# Tuning a minibinder against an ArsR-family regulator

The surface covered by this binder was a mostly helical patch on an ArsR-family DNA-binding transcriptional regulator from Rhodobacterales. It combined leucine, isoleucine and proline side chains with polar and charged ones, some on nearby strands and loops.

Target sequence: MENSYTDLDPVFRSLADPTRRAVVQRLGRGDATISELAEPFPISLPTFLKHIASLEAAGLIETIKVGRVRTCSLRPETLGAAERWFEAQRELWRGRYARLDDLLEDMQTKEDRRT

Starting minibinder, 66 residues: DSILELMLDAFADPLDDREAFARKARESFPDTDEIREMVDEFRRKGGSREARRFADLAQEVLDELQ

The predicted pose of the binder on its target:
């Protein structure tokens, strides 16, 4: 978490909701209007718009109004920031395991030499 | 406020039609507390003519439901 100056807290908080994940997944297949995105969810319009606002505030989607139609699109760079954070954690863990292996080998080598 | 702007966009057509607004508001807000909160938010934060129109129409719906 320490390697990103992009605040990932809103991203993770927003993605911790199954409705918002479903919206992101749907937008992965293409842009959509608010009405199209809302259709499969049996929730009130104000509740659905709170999900859209959360995704937009987290930078996960953008909305663009052309005339009277508002279209939602993914902002894939935001997901990329989270992916890079996970990759950085994997690299740190890989290095810790490598150092542990080296220590264990050194301990075994010292054991052998003493005997 | 992104929620106020999204709400205004969703109601843009019905702002010109009192009955269409009332119908959409009843479908969109499951209880009167939600309508009251929205009226208060729009009056407190909304400075545009559209926000004031929304608040006035939503208040009429709230009054009819009381």
């Amino acid at each position: 978490m320490e390697n990103s100056y992009t605040d990932l807290d809103p991203v993770f908080r927003s993605l911790a909701d199954p409705t918002r994940r479903a919206v992101v997944q749907r937008l992965g297949r293409g842009d959509a209007t608010i009405s199209e995105l809302a259709e499969p969810f049996p929730i009130s319009l104000p509740t659905f718009l709170k999900h859209i606002a959360s995704l937009e505030a987290a930078g996960l989607i953008e909305t663009i109004k052309v005339g009277r139609v508002r279209t939602c699109s993914l902002r894939p760079e935001t997901l990329g920031a989270a992916e890079r954070w996970f990759e950085a954690q994997r690299e740190l863990w890989r290095g810790r395991y490598a150092r542990l292996d080296d220590l264990l080998e050194d301990m075994q080598t010292k054991e052998d030499r003493r005997t | 406020d992104s929620i106020l702007e999204l709400m205004l966009d969703a109601f843009a057509d019905p702002l010109d039609d009192r009955e269409a607004f009332a119908r959409k508001a009843r479908e969109s807000f499951p209880d009167t507390d939600e309508i009251r909160e929205m009226v208060d938010e729009f009056r407190r934060k909304g400075g545009s003519r559209e926000a004031r129109r929304f608040a006035d129409l939503a208040q009429e719906v709230l009054d009819e439901l009381q």

Every structure here was predicted by computer, and every outcome was calculated from the modelled interface rather than measured. Each trial made replacements in the working design, meaning the best binder so far, and was compared with it.

## Trial 1: F29L+P30Y

Binder Phe29 and Pro30 sat in a loop, with unknown contacts because the starting design could not be placed reliably on the target. Predicted affinity was lower after the replacements. The variant's placement was also uncertain, so contacts offered no explanation.

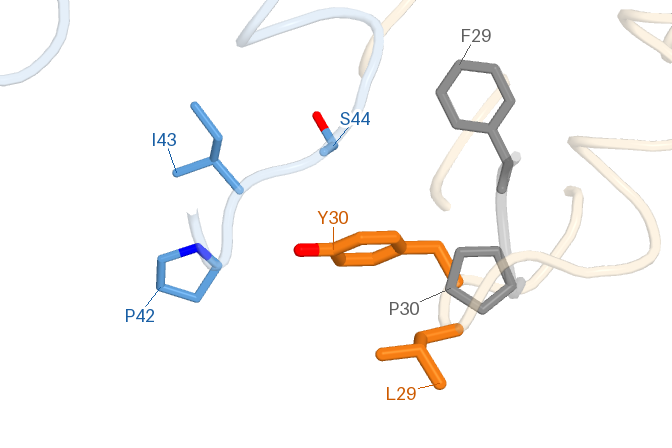
F29L+P30Y near target Pro42, Ile43 and Ser44, with the old binder laid onto the new pose (old side chains gray, new ones orange, target residues blue). Here and below, any dashes link polar atoms that lie close in one sampled model; the text follows the consensus of the predictions, so the two can differ.

## Trial 2: S2R+A10E

Ser2 and Ala10, in helix 1 of the starting binder, likewise had no assignable contacts. Replacing them gave a large predicted gain, and this became the working design.

Binder Arg2 formed a salt bridge with target Glu56 and a hydrogen bond to target Thr63, despite lying near the target's positive Arg70. Binder Glu10 rested against target Ile34 and Leu45 and hydrogen-bonded to target Ser35. These longer side chains probably anchored the helix, though their contributions could not be separated.

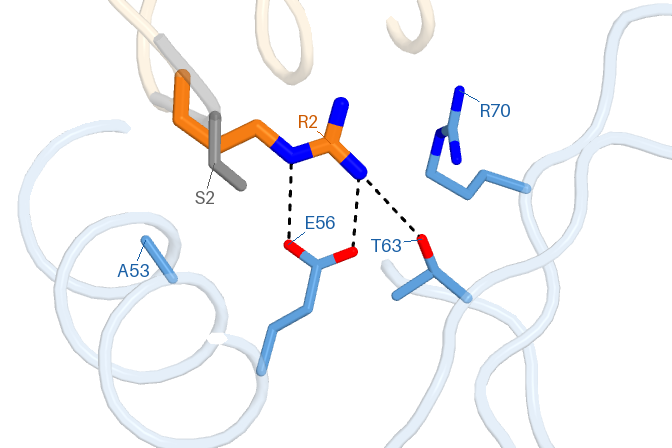
S2R beside target Ala53, Glu56, Thr63 and Arg70.

## Trial 3: R2N+A12E

Binder Arg2 engaged target Glu56 and Thr63, while binder Ala12 made a backbone hydrogen bond to target Arg68. The pair was predicted to be damaging.

Asn2 offered target Glu56 only a hydrogen bond, and binder Ile3 lost contact with target Leu49. A new salt bridge from binder Glu12 to target Lys65 apparently did not compensate.

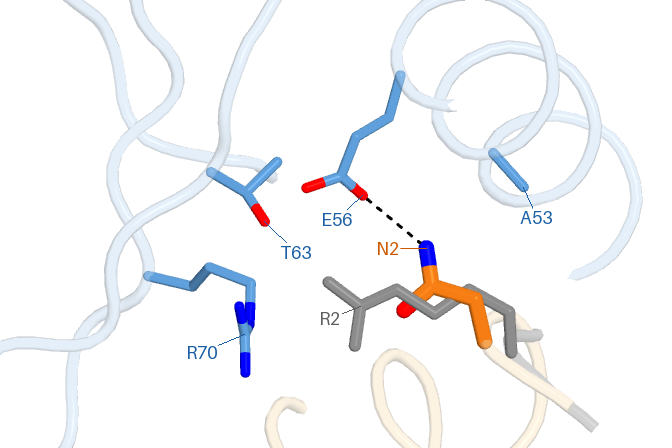
R2N with target Glu56, Thr63 and Arg70.

## Trial 4: R2N+E10W

These replacements removed the binder's arginine at target Glu56 and its glutamate at target Ile34, Ser35 and Leu45. Predicted affinity was much lower, and no dependable binding mode emerged. Losing both sets of polar contacts may have unmoored helix 1.

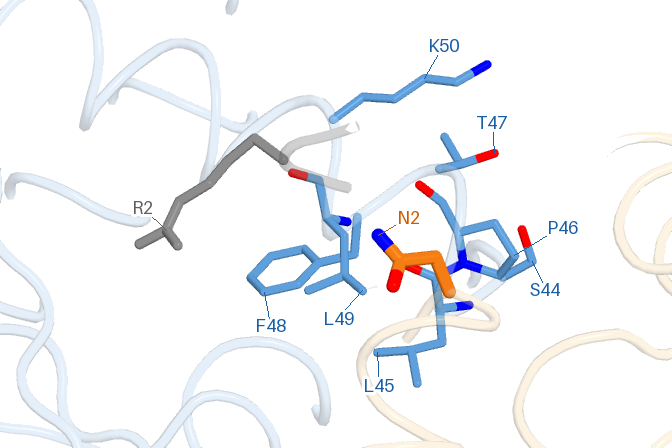
R2N, overlaid on the earlier pose, with target residues Ser44 through Lys50.

## Trial 5: I3V+P30A

Binder Ile3 lay against target Leu49 and Lys50, and binder Pro30 against target Ser44. The replacements were predicted to be highly advantageous and joined S2R+A10E in the working design.

Val3 kept the same partners, while Ala30 only grazed target Ser44. Elsewhere, binder Arg2 gained packing with target Ala53, and binder Glu34 with target Pro46. A smaller side chain or a more flexible loop may have let the binder settle closer, but neither replacement was tested alone.

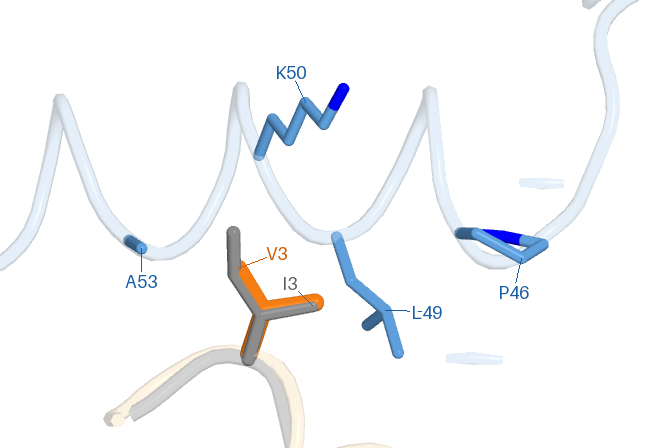
I3V among target Pro46, Leu49, Lys50 and Ala53.

## Trial 6: R2W+K24N

Binder Arg2 touched target Ala53, Glu56 and Thr63, whereas Lys24, in binder helix 2, had no consistent target partner. A large predicted loss followed.

Trp2 packed against the same residues without the salt bridge or hydrogen bond, and binder Ala12 gained packing with target Arg68. Bulk seemed a poor substitute for charge pairing, although Asn24, still off the interface, might have affected the fold.

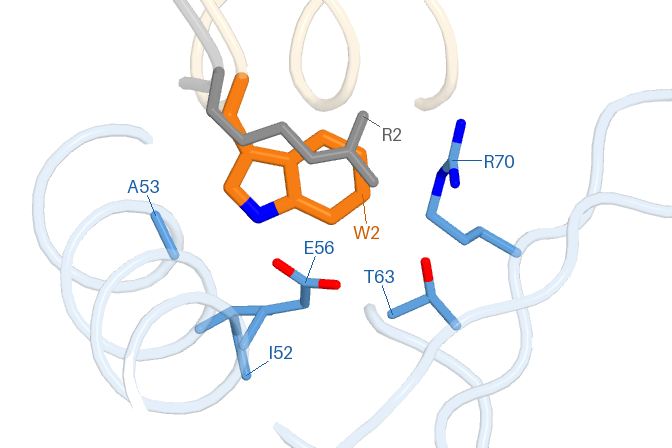
R2W facing target Ala53, Glu56 and Thr63.

## Trial 7: D9S+S28Y

Asp9, in binder helix 1, formed salt bridges with target Lys65 and Arg70. Ser28, in binder helix 2, met target Leu45 through packing and a hydrogen bond between backbones. The variant had much lower predicted affinity.

Tyr28 preserved those interactions, but Ser9 made only a hydrogen bond to target Arg70. The missing negative charge was the likelier cause.

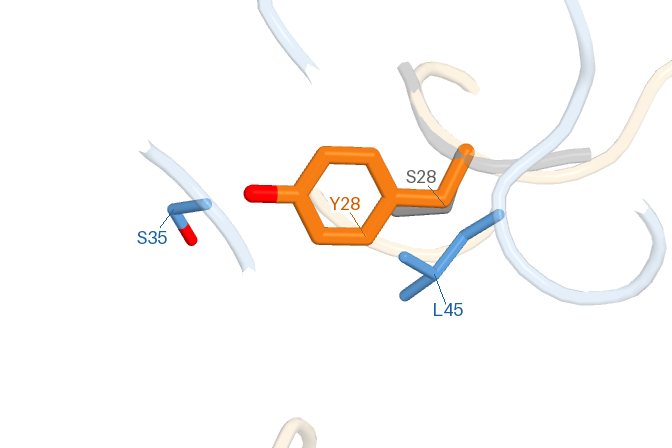
S28Y near target Ser35 and Leu45.

## Trial 8: E10T+F11M

Binder Glu10 spanned target Ile34, Ser35 and Leu45, while its neighbour Phe11 just brushed that leucine. The result was a predicted loss.

Thr10 and Met11 both packed against target Leu45, and binder Leu6 traded target Arg70 for Ala53. Threonine was probably too short to maintain the contacts with target Ile34 and Ser35.

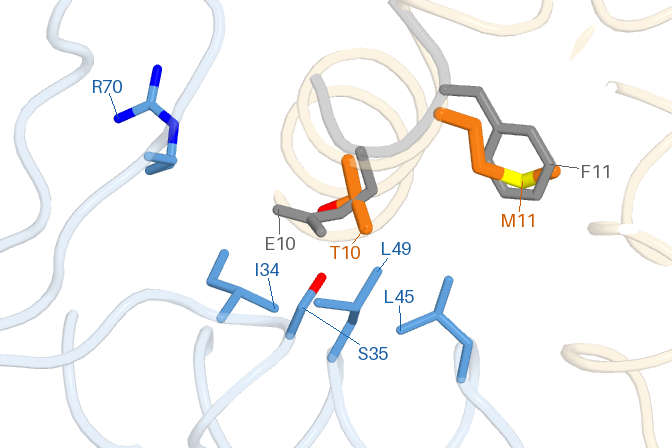
E10T+F11M with target Ile34, Ser35, Leu45 and Leu49.

## Trial 9: E10K+F29M

Binder Glu10 hydrogen-bonded to target Ser35, and binder Phe29 covered target Pro46. This combination was predicted to be severely damaging, and its position on the target was uncertain. A lysine may have been unwelcome near the target's basic residues, with loss of the aromatic ring a possible further cost.

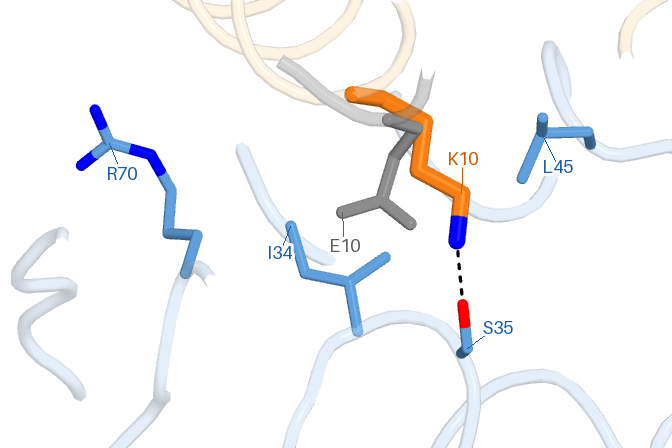
E10K near target Ile34, Ser35, Leu45 and Arg70.

## Trial 10: D9S+F29Q

Binder Asp9 paired with target Lys65 and Arg70, and binder Phe29 rested on target Pro46. Replacing them brought a large predicted loss.

Ser9 again lacked the salt bridges, and Gln29 shifted to target Ser44. Binder Glu10 and Glu34 lost packing with target Leu45 and Pro46 respectively, though binder Leu6 reached target Ala53. The repeat result with D9S suggested that the charge mattered, without isolating it.

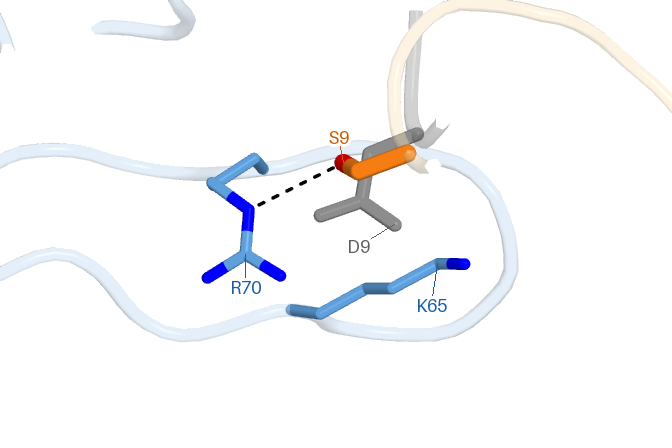
D9S beside target Lys65 and Arg70.

## Trial 11: V39I+G47S

Neither Val39, in binder helix 3, nor Gly47, in a binder loop, touched the target consistently. The replacements were predicted to be tolerated, with essentially no change, and were not carried forward.

Both new residues stayed off the interface, which probably explained the result, although binder Leu6 lost its packing with target Arg70.

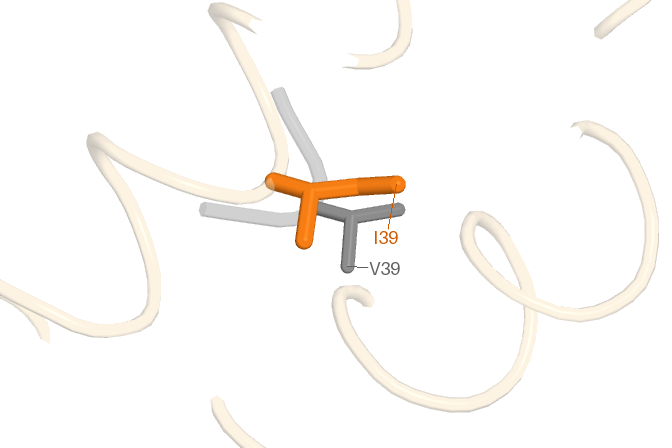
V39I, with no target residue close enough to draw.

## Trial 12: E10A+F11Q

Binder Glu10 contacted target Ile34, Ser35 and Leu45, with binder Phe11 at the edge of that leucine. Predicted affinity was far lower, and the binder had no clear placement. Returning to alanine presumably sacrificed reach and hydrogen bonding, while glutamine may have disturbed the binder's own packing.

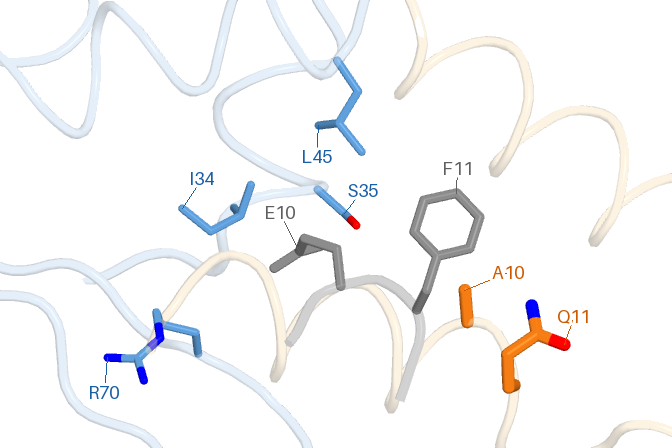
E10A+F11Q, overlaid on the earlier pose, near target Ile34, Ser35 and Leu45.

## Trial 13: S28G+F29K

Binder Ser28 and Phe29 lay against target Leu45 and Pro46 respectively. The predicted loss was large, and new contacts could not be assigned. Glycine may have loosened the end of helix 2, and lysine was probably a poor match for the nonpolar proline ring.

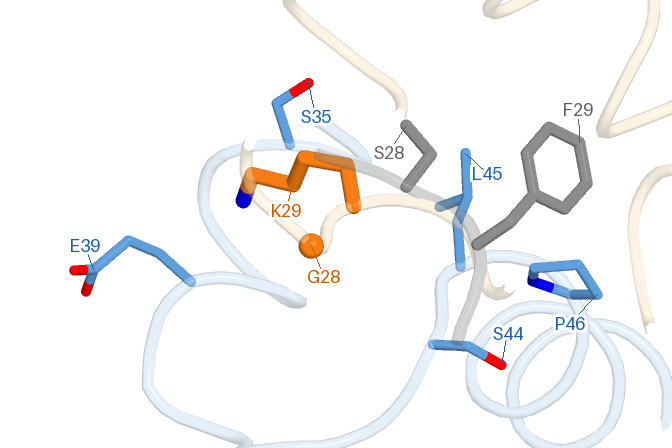
S28G+F29K, overlaid on the earlier pose, near target Ser44, Leu45 and Pro46.

## Trial 14: R2D+F11H

Binder Arg2 supplied the salt bridge to target Glu56, while binder Phe11 lightly touched target Leu45. The replacements were predicted to be very damaging and left the binding mode unresolved. Repulsion between aspartate and target Glu56 was a plausible reason, though histidine could have contributed.

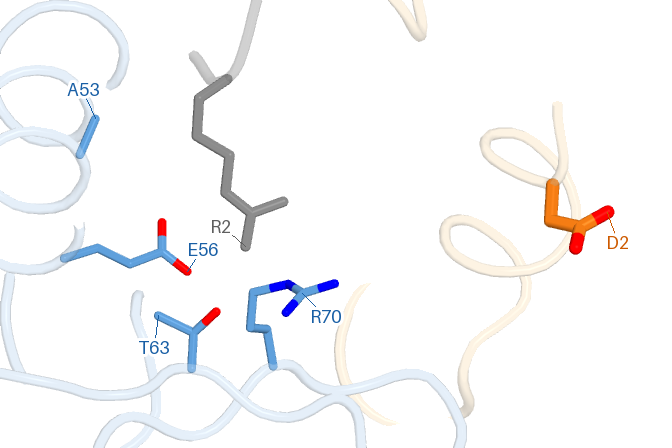
R2D, overlaid on the earlier pose, with target Glu56, Thr63 and Arg70.

## Trial 15: E10S+F29L

Binder Glu10 reached target Ile34, Ser35 and Leu45, and binder Phe29 met target Pro46. Predicted affinity came out much lower.

Leu29 retained the proline contact, but Ser10 merely skimmed target Ile34, Leu45 and Leu49, without the hydrogen bond. Binder Arg2, Leu6 and Met7 also lost packing with target Ala53, Arg70 and Leu45 respectively, suggesting that helix 1 had loosened.

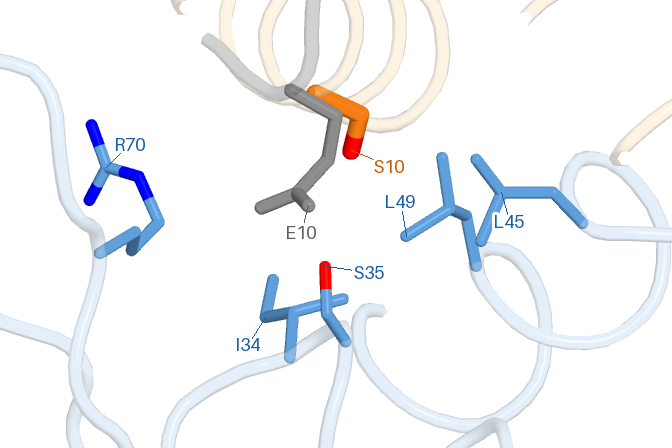
E10S among target Ile34, Ser35, Leu45 and Leu49.

## Trial 16: S28P+E34D

Binder Ser28 shared a backbone hydrogen bond with target Leu45. Glu34, in binder helix 3, hydrogen-bonded to target Ser44 and leaned on target Pro46. The trial produced a large predicted loss and no trustworthy pose. Proline may have distorted the backbone, and aspartate may have fallen short of the target serine.

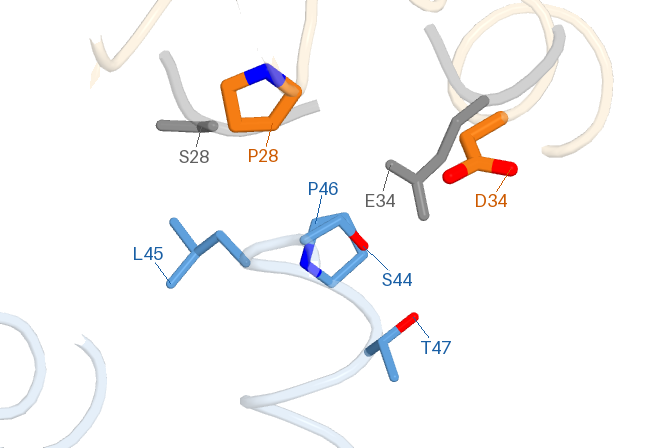
S28P+E34D, overlaid on the earlier pose, near target Ser44, Leu45 and Pro46.

## Trial 17: E10P+A30L

Binder Glu10 sat against target Ile34, Ser35 and Leu45, while binder Ala30 scarcely reached target Ser44. The pair was predicted to be strongly damaging, with no reliable contacts to inspect. Proline probably disrupted helix 1 as well as removing the glutamate's interactions, and leucine's part remained unclear.

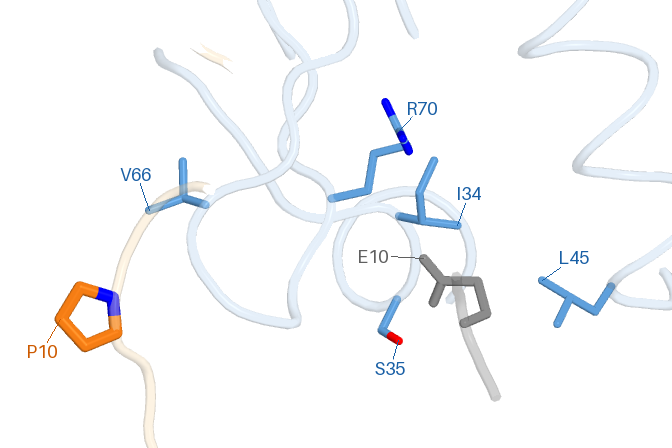
E10P, overlaid on the earlier pose, with target Ile34, Ser35 and Leu45.

## Trial 18: E10D+E34F

Binder Glu10 and Glu34 hydrogen-bonded to target Ser35 and Ser44 respectively. Their replacement left predicted affinity far lower and the binder's placement in doubt. Aspartate kept the charge, hinting that length mattered, but phenylalanine's inability to make the other hydrogen bond could equally have been responsible.

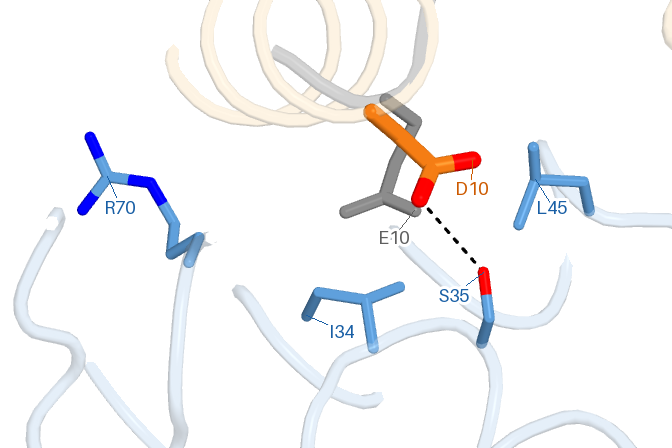
E10D beside target Ile34, Ser35, Leu45 and Arg70.

## What this target wants from a binder

The best design came from trial 5 and carried S2R+I3V+A10E+P30A. It had a confidently modelled interface and much higher predicted affinity than the start.

Final sequence: DRVLELMLDEFADPLDDREAFARKARESFADTDEIREMVDEFRRKGGSREARRFADLAQEVLDELQ

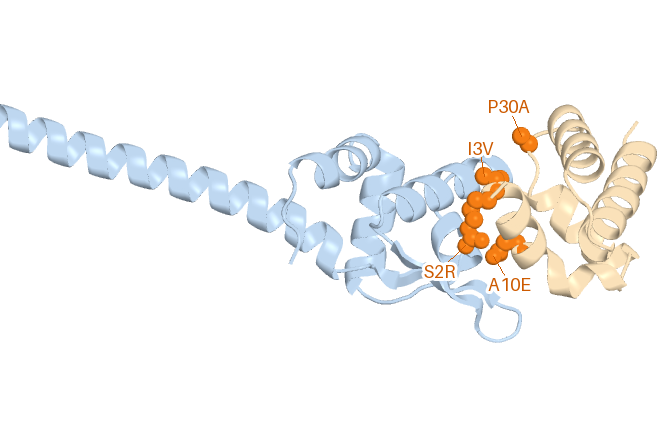
The final complex, with the target pale blue, the binder pale orange and side chains that differ from the start as orange spheres.

The predictions favored a first helix with a nonpolar face and charged anchors. Binder Val3, Leu6 and Met7 gathered around target Leu49. Binder position 2 suited a long, positive side chain for target Glu56, while binder Asp9 and Asp13 complemented target Lys65, Arg70 and Arg68. At binder position 10, glutamate appeared best able to pack against target Ile34 and Leu45 while hydrogen-bonding to target Ser35.

Around target Ser44, Leu45 and Pro46, the favored binder offered a backbone hydrogen bond from Ser28, nonpolar packing from Phe29 and Met38, a small Ala30 and a hydrogen bond from Glu34.

The predictions argued against neutralizing or reversing the charges at binder positions 2, 9 and 10, shortening the glutamate at 10, or putting glycine or proline at 28. Because every replacement was tested with a partner, these single-position preferences remained inferences.